The target is an FeS cluster biogenesis domain-containing protein from Thermoactinomycetaceae, possibly a single domain of it. The site spans its N-terminal strand, the following helix, and a second strand with flanking loops. The binder is a nanobody, numbered sequentially rather than by an antibody scheme.

Target: MQVLISKEAEQAIQRKIPQESPAVLRLSATDDGCGCGATVLYEFNWDYPRPEDVQIPFYGFTLVYDPDSEVYFDPRVKIDYDPSRDSFTVHSDGQIYLMNIRL

Starting nanobody: DVQLQESGGGSVQAGGSLTLSCTASGLDYRYTIMGWYRQAPGKERELIATINGIGVAAYKDSVQGRFIITRDNTGDNTKSTVTLQMNRLKPEDTAVYYCNTFNYQTGDDTWGQGTRVTVSS

Modelled complex:
């Protein structure tokens, strides 16, 4: 999985890094059931690192995801920021995973 | 365009060490993450080590403490050499290793041709 971050989103994330380090920026997806077609729950938030995390060191912060989450995302994931709403959108070319998420 | 040149690799006995090198040119170092992936026979390609433009590294748990990735930027920061020092090699480290560059703002990525590493028990 490749993660693209817009210039505006990168700068916004850098301003929002929690003061109580260490913290990583987690992108996750979980199946809300037994895997029988239940809703996928997406999350984008600060978290602590976990074993087996895939870690991507961006400029000034580290993004992580667990391997099990990766199957719920398209190969290229984009993170954009709307300064008027102070919020993020996490999406691909084909779908939106999260909209209007504040960190 | 980013151009990659890989070097290193080969065969070694378990417990041995090898060093892989990857030189990339024509990059924007600030937004370019470099790293190594590996692919064992019959398995998917997996990310094992990454390093950003200012030298911050991250590792997959299975190589943490054994592999060391470093990055040296030269040529007014348009050329980067990334080195993967692989220590205490195990037979499970046998794979083809691919250097990668990824610009996380443009989405541009470039892959090396692959470097074979064989670890004998």
């Amino acid at each position: 999985m490749q993660v693209l971050i817009s210039k505006e989103a990168e700068q916004a994330i850098q301003r929002k890094i929690p003061q109580e380090s260490p913290a990583v920026l987690r992108l996750s997806a979980t199946d809300d059931g037994c895997g029988c077609g239940a809703t996928v729950l997406y999350e984008f938030n600060w978290d602590y690192p976990r074993p087996e995390d895939v870690q991507i060191p961006f400029y000034g912060f580290t993004l992580v995801y667990d391997p099990d989450s990766e199957v719920y995302f398209d190969p290229r994931v984009k993170i954009d920021y709307d300064p008027s709403r102070d919020s993020f959108t996490v999406h691909s070319d084909g779908q939106i995973y999260l909209m209007n998420i504040r960190l | 365009d980013v151009q990659l040149q890989e070097s290193g690799g080969g065969s070694v006995q378990a417990g041995g060490s090898l060093t892989l090198s990857c030189t990339a040119s024509g990059l924007d170092y600030r937004y370019t993450i470099m790293g190594w992936y590996r692919q064992a026979p019959g398995k998917e390609r997996e990310l094992i080590a990454t390093i950003n433009g200012i030298g911050v590294a991250a590792y997959k748990d299975s190589v943490q403490g054994r592999f060391i990735i470093t990055r040296d930027n030269t040529g007014d920061n348009t050329k980067s050499t990334v080195t993967l020092q692989m220590n205490r090699l195990k037979p499970e480290d046998t794979a083809v290793y691919y250097c990668n560059t990824f610009n996380y703002q443009t989405g541009d990525d470039t892959w090396g041709q692959g470097t074979r590493v064989t670890v004998s028990s």

Initially, the binder's CDR1 and CDR2 lay against target Gln55 and Pro57 to Tyr59, while CDR3 followed the target from Gln2 to Glu10 and reached Arg76. All structures and binding outcomes here were computed, and none was measured.

## Round 1

The predicted effect of N52S+G107F on binding, judged against the starting design, was a large reduction. Binder Asn52 had hydrogen-bonded to the backbone of target Pro57 and Phe58, and the binder's Gly107 backbone to target Arg76. The variant could not be placed reliably, leaving its contacts unknown.

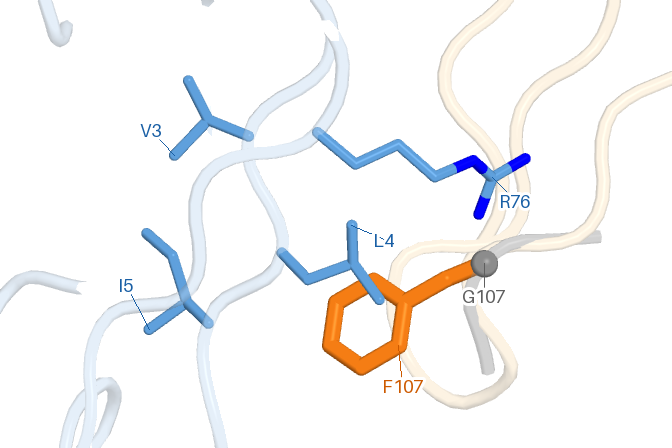
G107F overlaid on the earlier pose near target Leu4 and Arg76, with the old residue gray, the new orange and the target blue. Only one of the repeated predictions is pictured each time, with dashes for its possible hydrogen bonds; a bond that most other predictions lack is treated as absent in the text.

## Round 2

T50V+D109E had the advantage over the starting design in predicted binding and was carried forward. Binder Val50 touched target Pro57 as threonine had, and binder Val56 joined it. Binder Glu109 kept the hydrogen bond to target Gln2 but lost the salt bridge to Arg76. A nonpolar valine may suit the proline ring better, though neither change was tested alone.

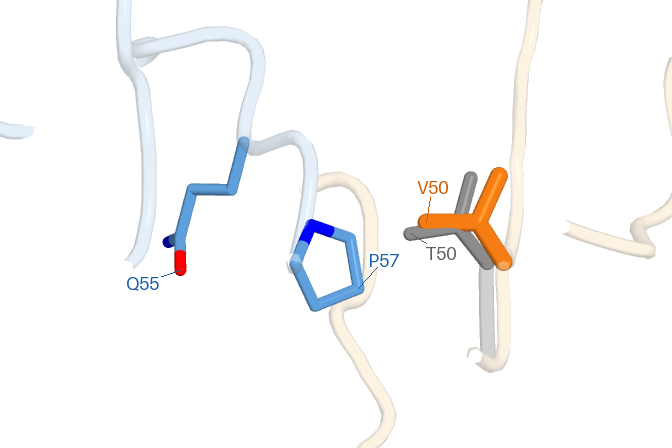
T50V beside target Gln55 and Pro57.

## Round 3

With the best design so far as the baseline, V50T+N52D+Q105L sharply lowered predicted affinity. Binder Val50 and Asn52 had met target Pro57, and binder Gln105 had rested on target Lys7. No dependable complex emerged. Aspartate's side chain cannot donate hydrogen bonds as asparagine's does, which may have contributed.

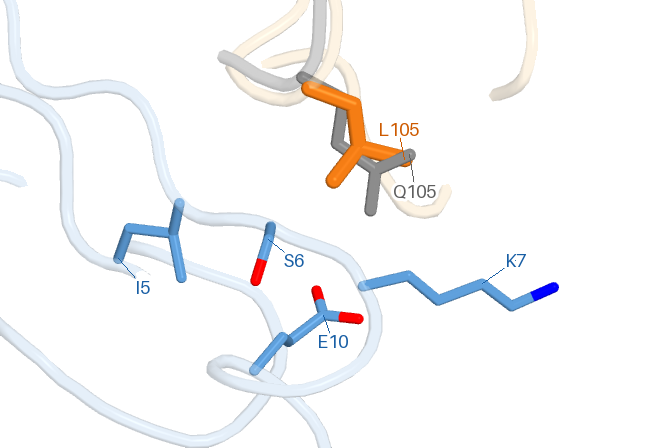
Q105L near target Ser6, Lys7 and Glu10.

## Round 4

With Q105R+E109N, the binder was expected to bind more tightly, and both changes were kept. Binder Gln105 had by then touched only target Lys7. Its arginine replacement also reached target Ser6, hydrogen-bonded to the Ile5 backbone and formed a salt bridge with Glu10, a plausible fit for a long, positive side chain. Binder Asn109 still bonded to target Gln2, and the binder's Arg30 backbone gained a hydrogen bond to target Tyr59.

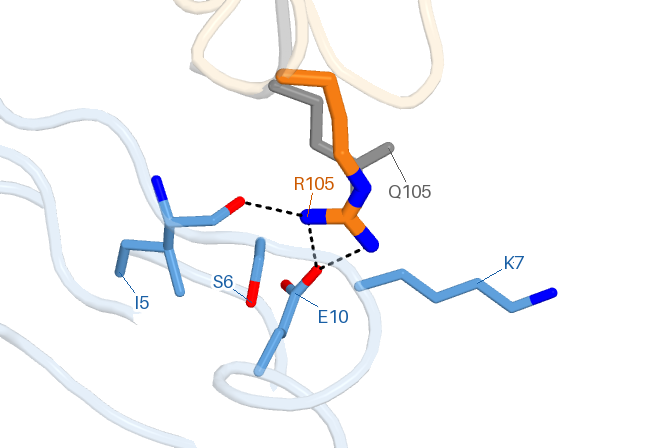
Q105R with target Ile5, Ser6, Lys7 and Glu10.

## Round 5

Y29T+I33L+V56I made the modelled interaction stronger, and this variant became the best design so far. Binder residue 29 still grazed target Tyr59, while binder Leu33 and Ile56 met target Phe58 and Pro57, respectively, as their predecessors had. The hydrophobic fit may have improved, but the unchanged contacts do not explain the gain.

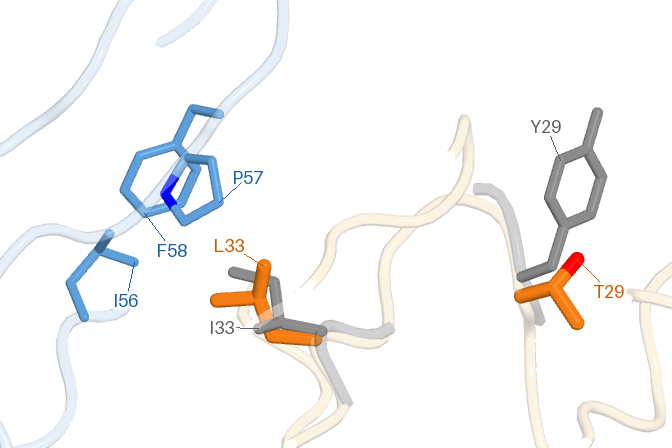
I33L+Y29T with target Ile56, Pro57 and Phe58.

## Round 6

The computed effect of F102A+Y104W was a large loss of binding. Binder Phe102 had covered target Gln2 to Leu4. Binder Tyr104 had paired backbones with target Ile5, hydrogen-bonded to Glu10 and leaned on Phe58. The variant's placement was uncertain; tryptophan, bulkier and lacking the hydroxyl, may not fit there.

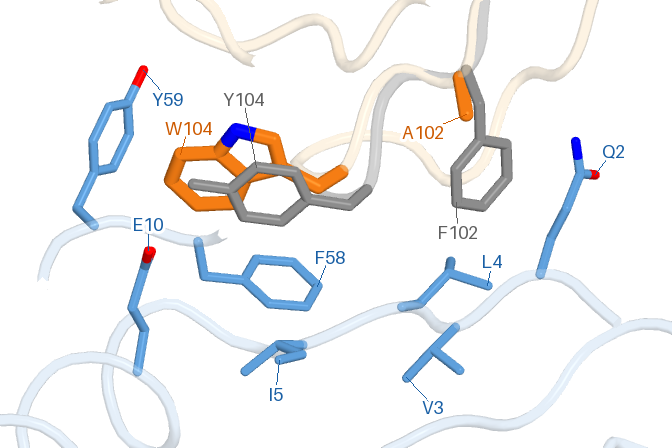
Y104W+F102A overlaid on the earlier pose, near target Leu4, Ile5, Glu10 and Phe58.

## Round 7

R30I+F102L+R105L roughly tied with the best design so far in predicted binding and was not adopted. Binder Leu102 lost target Val3, and binder Leu105 lost arginine's polar bonds, while binder Ile30 kept the backbone bond to target Tyr59. New contacts may have compensated: binder Tyr31, Gly53 and Tyr104 reached target Lys7, Tyr59 and Leu4, respectively.

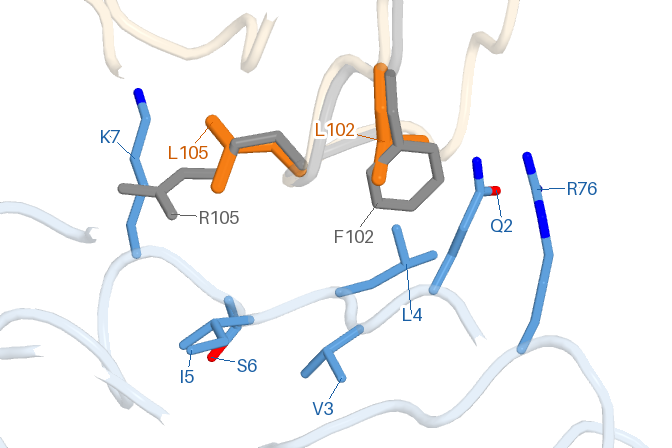
R105L+F102L along target Gln2 to Lys7.

## Round 8

N52K+I54G lowered predicted affinity far below that of the best design so far. Binder Asn52 and Ile54 had both touched target Tyr59, and the variant found no convincing position. Lysine is probably too long to reproduce asparagine's bonds to the target backbone, and glycine offers the tyrosine ring no side chain.

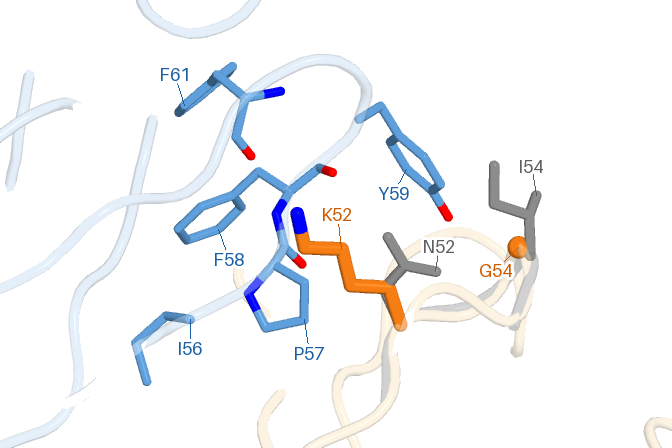
N52K+I54G overlaid on the earlier pose, near target Pro57, Phe58 and Tyr59.

## Round 9

With A58S+Y104L+N109Y, the binder was expected to bind far less tightly. Binder Ala58 had sat against target Gln55 and Pro57, and binder Asn109 had bonded to target Gln2. The new complex was too uncertain to read, but leucine cannot supply the ring or hydroxyl that binder Tyr104 offered near target Phe58 and Glu10.

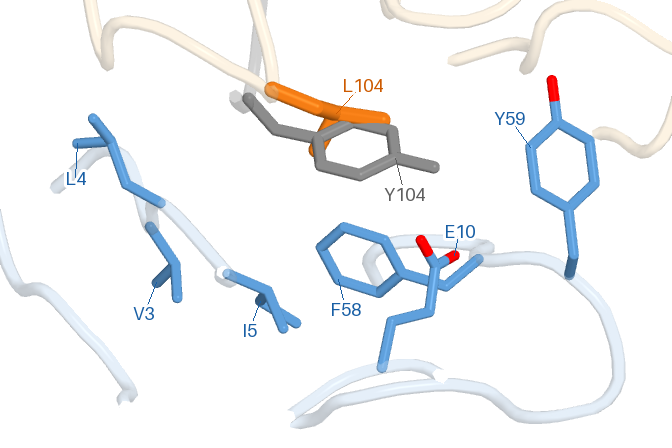
Y104L overlaid on the earlier pose, near target Ile5, Glu10 and Phe58.

## Round 10

Relative to the best design so far, I54R+G107I made the modelled interaction much weaker. Binder Arg54 still touched target Tyr59. Binder Ile107 pressed against target Leu4 and Arg76 but lost glycine's backbone hydrogen bond. Binder Leu33, Ala58 and Asp61 also lost contacts, suggesting that added bulk shifted the nanobody.

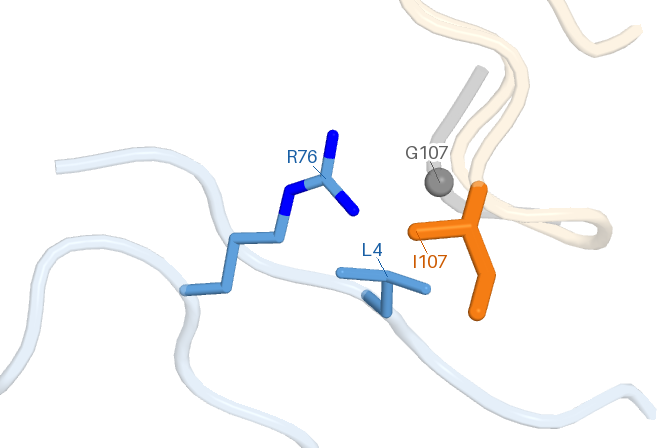
G107I beside target Leu4 and Arg76.

## Round 11

The predicted effect of R30I+F102Q on binding was about neutral, and the pair was not kept. Binder Ile30 again preserved the backbone bond, while binder Gln102 touched target Gln2 but no longer Val3 or Leu4. Binder Asn52, Arg105 and Asn109 lost contacts too, perhaps offset by new hydrogen bonds from the binder's Gly107 and Asp108 backbones to target Gln2.

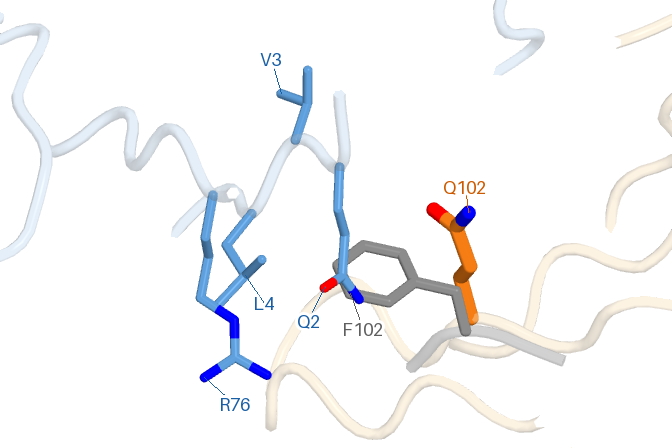
F102Q with target Gln2, Val3, Leu4 and Arg76.

## Round 12

Against N52D+I56V, the advantage in predicted binding went to the best design so far. Both new residues still touched target Pro57, but binder Asp52 lost the hydrogen bonds to the target backbone, probably because it lacks an amide donor. The smaller valine may also have cost something.

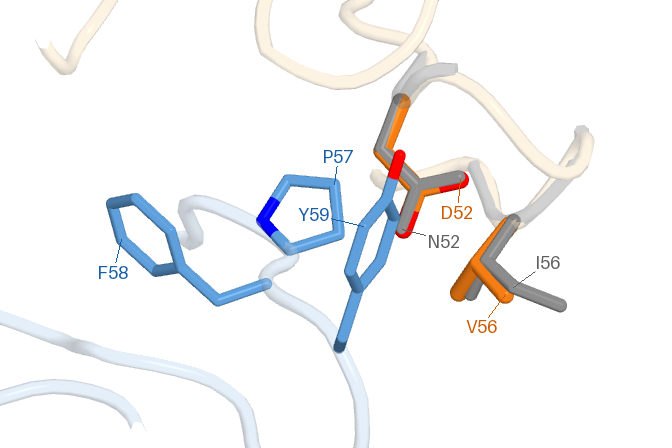
N52D+I56V beside target Pro57, Phe58 and Tyr59.

## Round 13

G53M+N100H lowered predicted affinity from the level of the best design so far. Binder Met53 lay against target Tyr59, which glycine had only skimmed, but binder His100 lost asparagine's hydrogen bond to target Gln2. The binder's Arg30 backbone bond and Ile56 contact also disappeared, apparently outweighing the added packing.

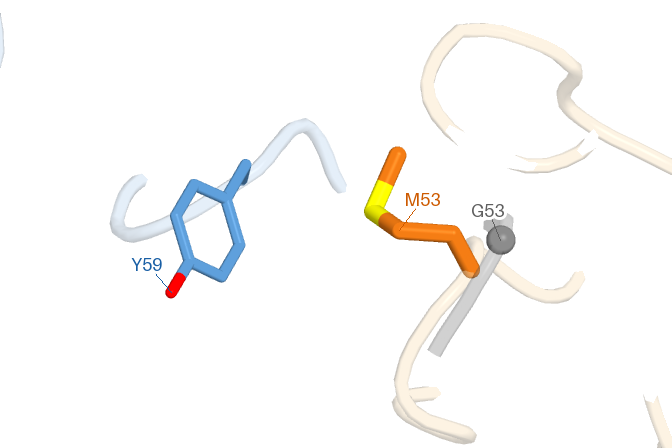
G53M beside target Tyr59.

## Round 14

With N52S+N109E, the binder was expected to bind less tightly. Binder Glu109 kept the bond to target Gln2. Binder Ser52 stayed against target Pro57 but lost the backbone hydrogen bonds, perhaps being too short. Binder Arg30 and Leu33 also lost their links to target Tyr59 and Phe58.

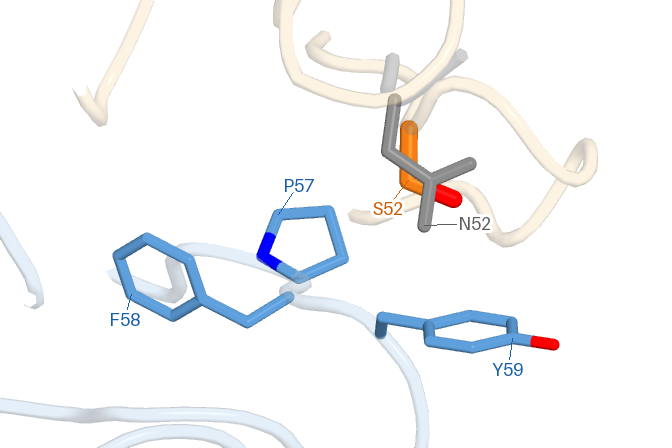
N52S with target Pro57, Phe58 and Tyr59.

## Round 15

Y104R+T106S made the predicted interaction much weaker than in the best design so far. No trustworthy arrangement was found. Binder Thr106 had only brushed target Leu4, so losing binder Tyr104 from its place by target Glu10 and Phe58 seems the likelier cause, even though arginine could in principle pair with the glutamate.

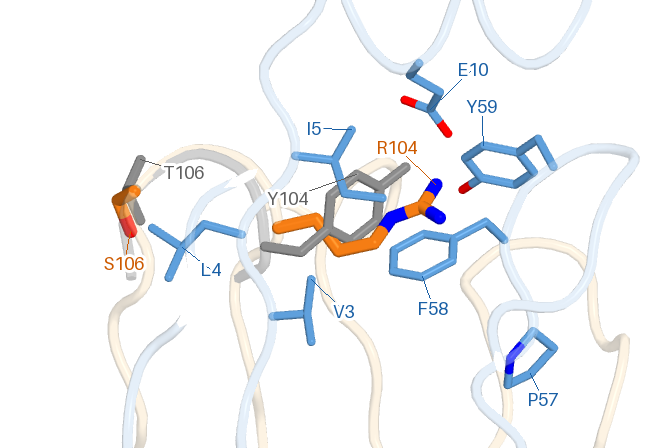
Y104R+T106S overlaid on the earlier pose, near target Leu4, Glu10 and Phe58.

## Round 16

The computed effect of Y59K+G107P on binding was a large reduction. Binder residue 59 made scant contact with target Gln55 before or after. Binder Pro107 met target Leu4 but lost the backbone bond to Arg76, and binder Leu33 left target Phe58. Proline's rigid ring may prevent a loop shape that glycine allows.

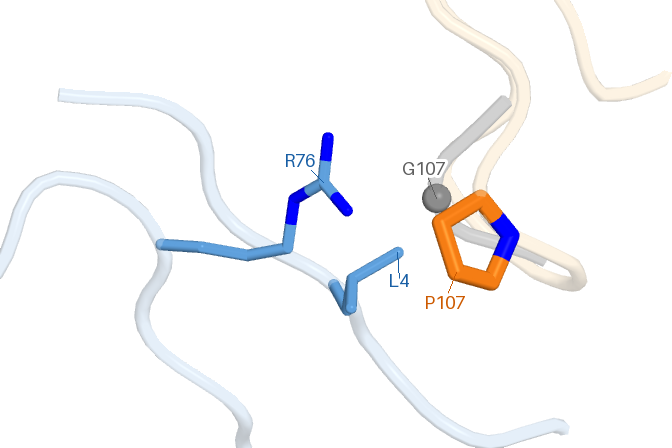
G107P beside target Leu4 and Arg76.

## The resulting design

The best design overall came from round 5. It carried Y29T+I33L+T50V+V56I+Q105R+D109N and was predicted to bind far better than the start, with a confidently modelled interface.

Final nanobody: DVQLQESGGGSVQAGGSLTLSCTASGLDTRYTLMGWYRQAPGKERELIAVINGIGIAAYKDSVQGRFIITRDNTGDNTKSTVTLQMNRLKPEDTAVYYCNTFNYRTGDNTWGQGTRVTVSS

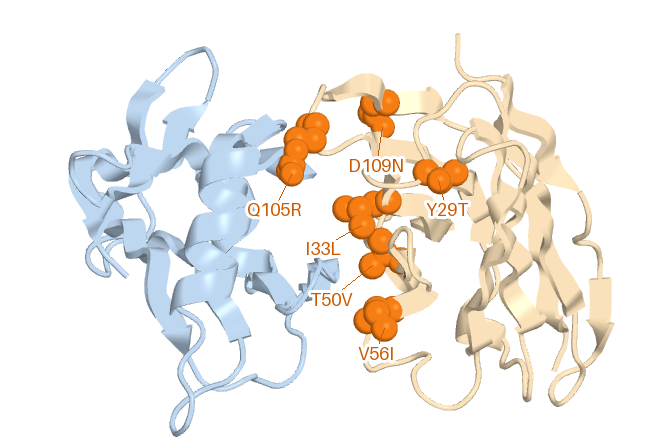
The final complex, with the target pale blue, the binder pale orange and side chains that differ from the start as orange spheres.

The predictions favor nonpolar side chains around target Pro57, Phe58 and Tyr59, supplied by binder Leu33, Val50, Ile54, Ile56 and Ala58. Among these they favor binder Asn52, whose amide bonds to the target backbone. In CDR3 they favor Tyr104 against target Ile5, Glu10 and Phe58, Gly107 beside target Arg76, and hydrogen-bonding asparagines at binder positions 100 and 109 for target Gln2.

Binder Arg105 suits target Glu10, and binder Phe102 covers the N-terminal strand, although both could be replaced, as could binder Arg30, in combinations with little predicted cost. By contrast, every variant that altered binder Asn52, Tyr104 or Gly107 fared worse. None of those changes was tested alone, but the pattern argues against serine or a charged residue at 52, against tryptophan, leucine or arginine at 104, and against bulk or proline at 107.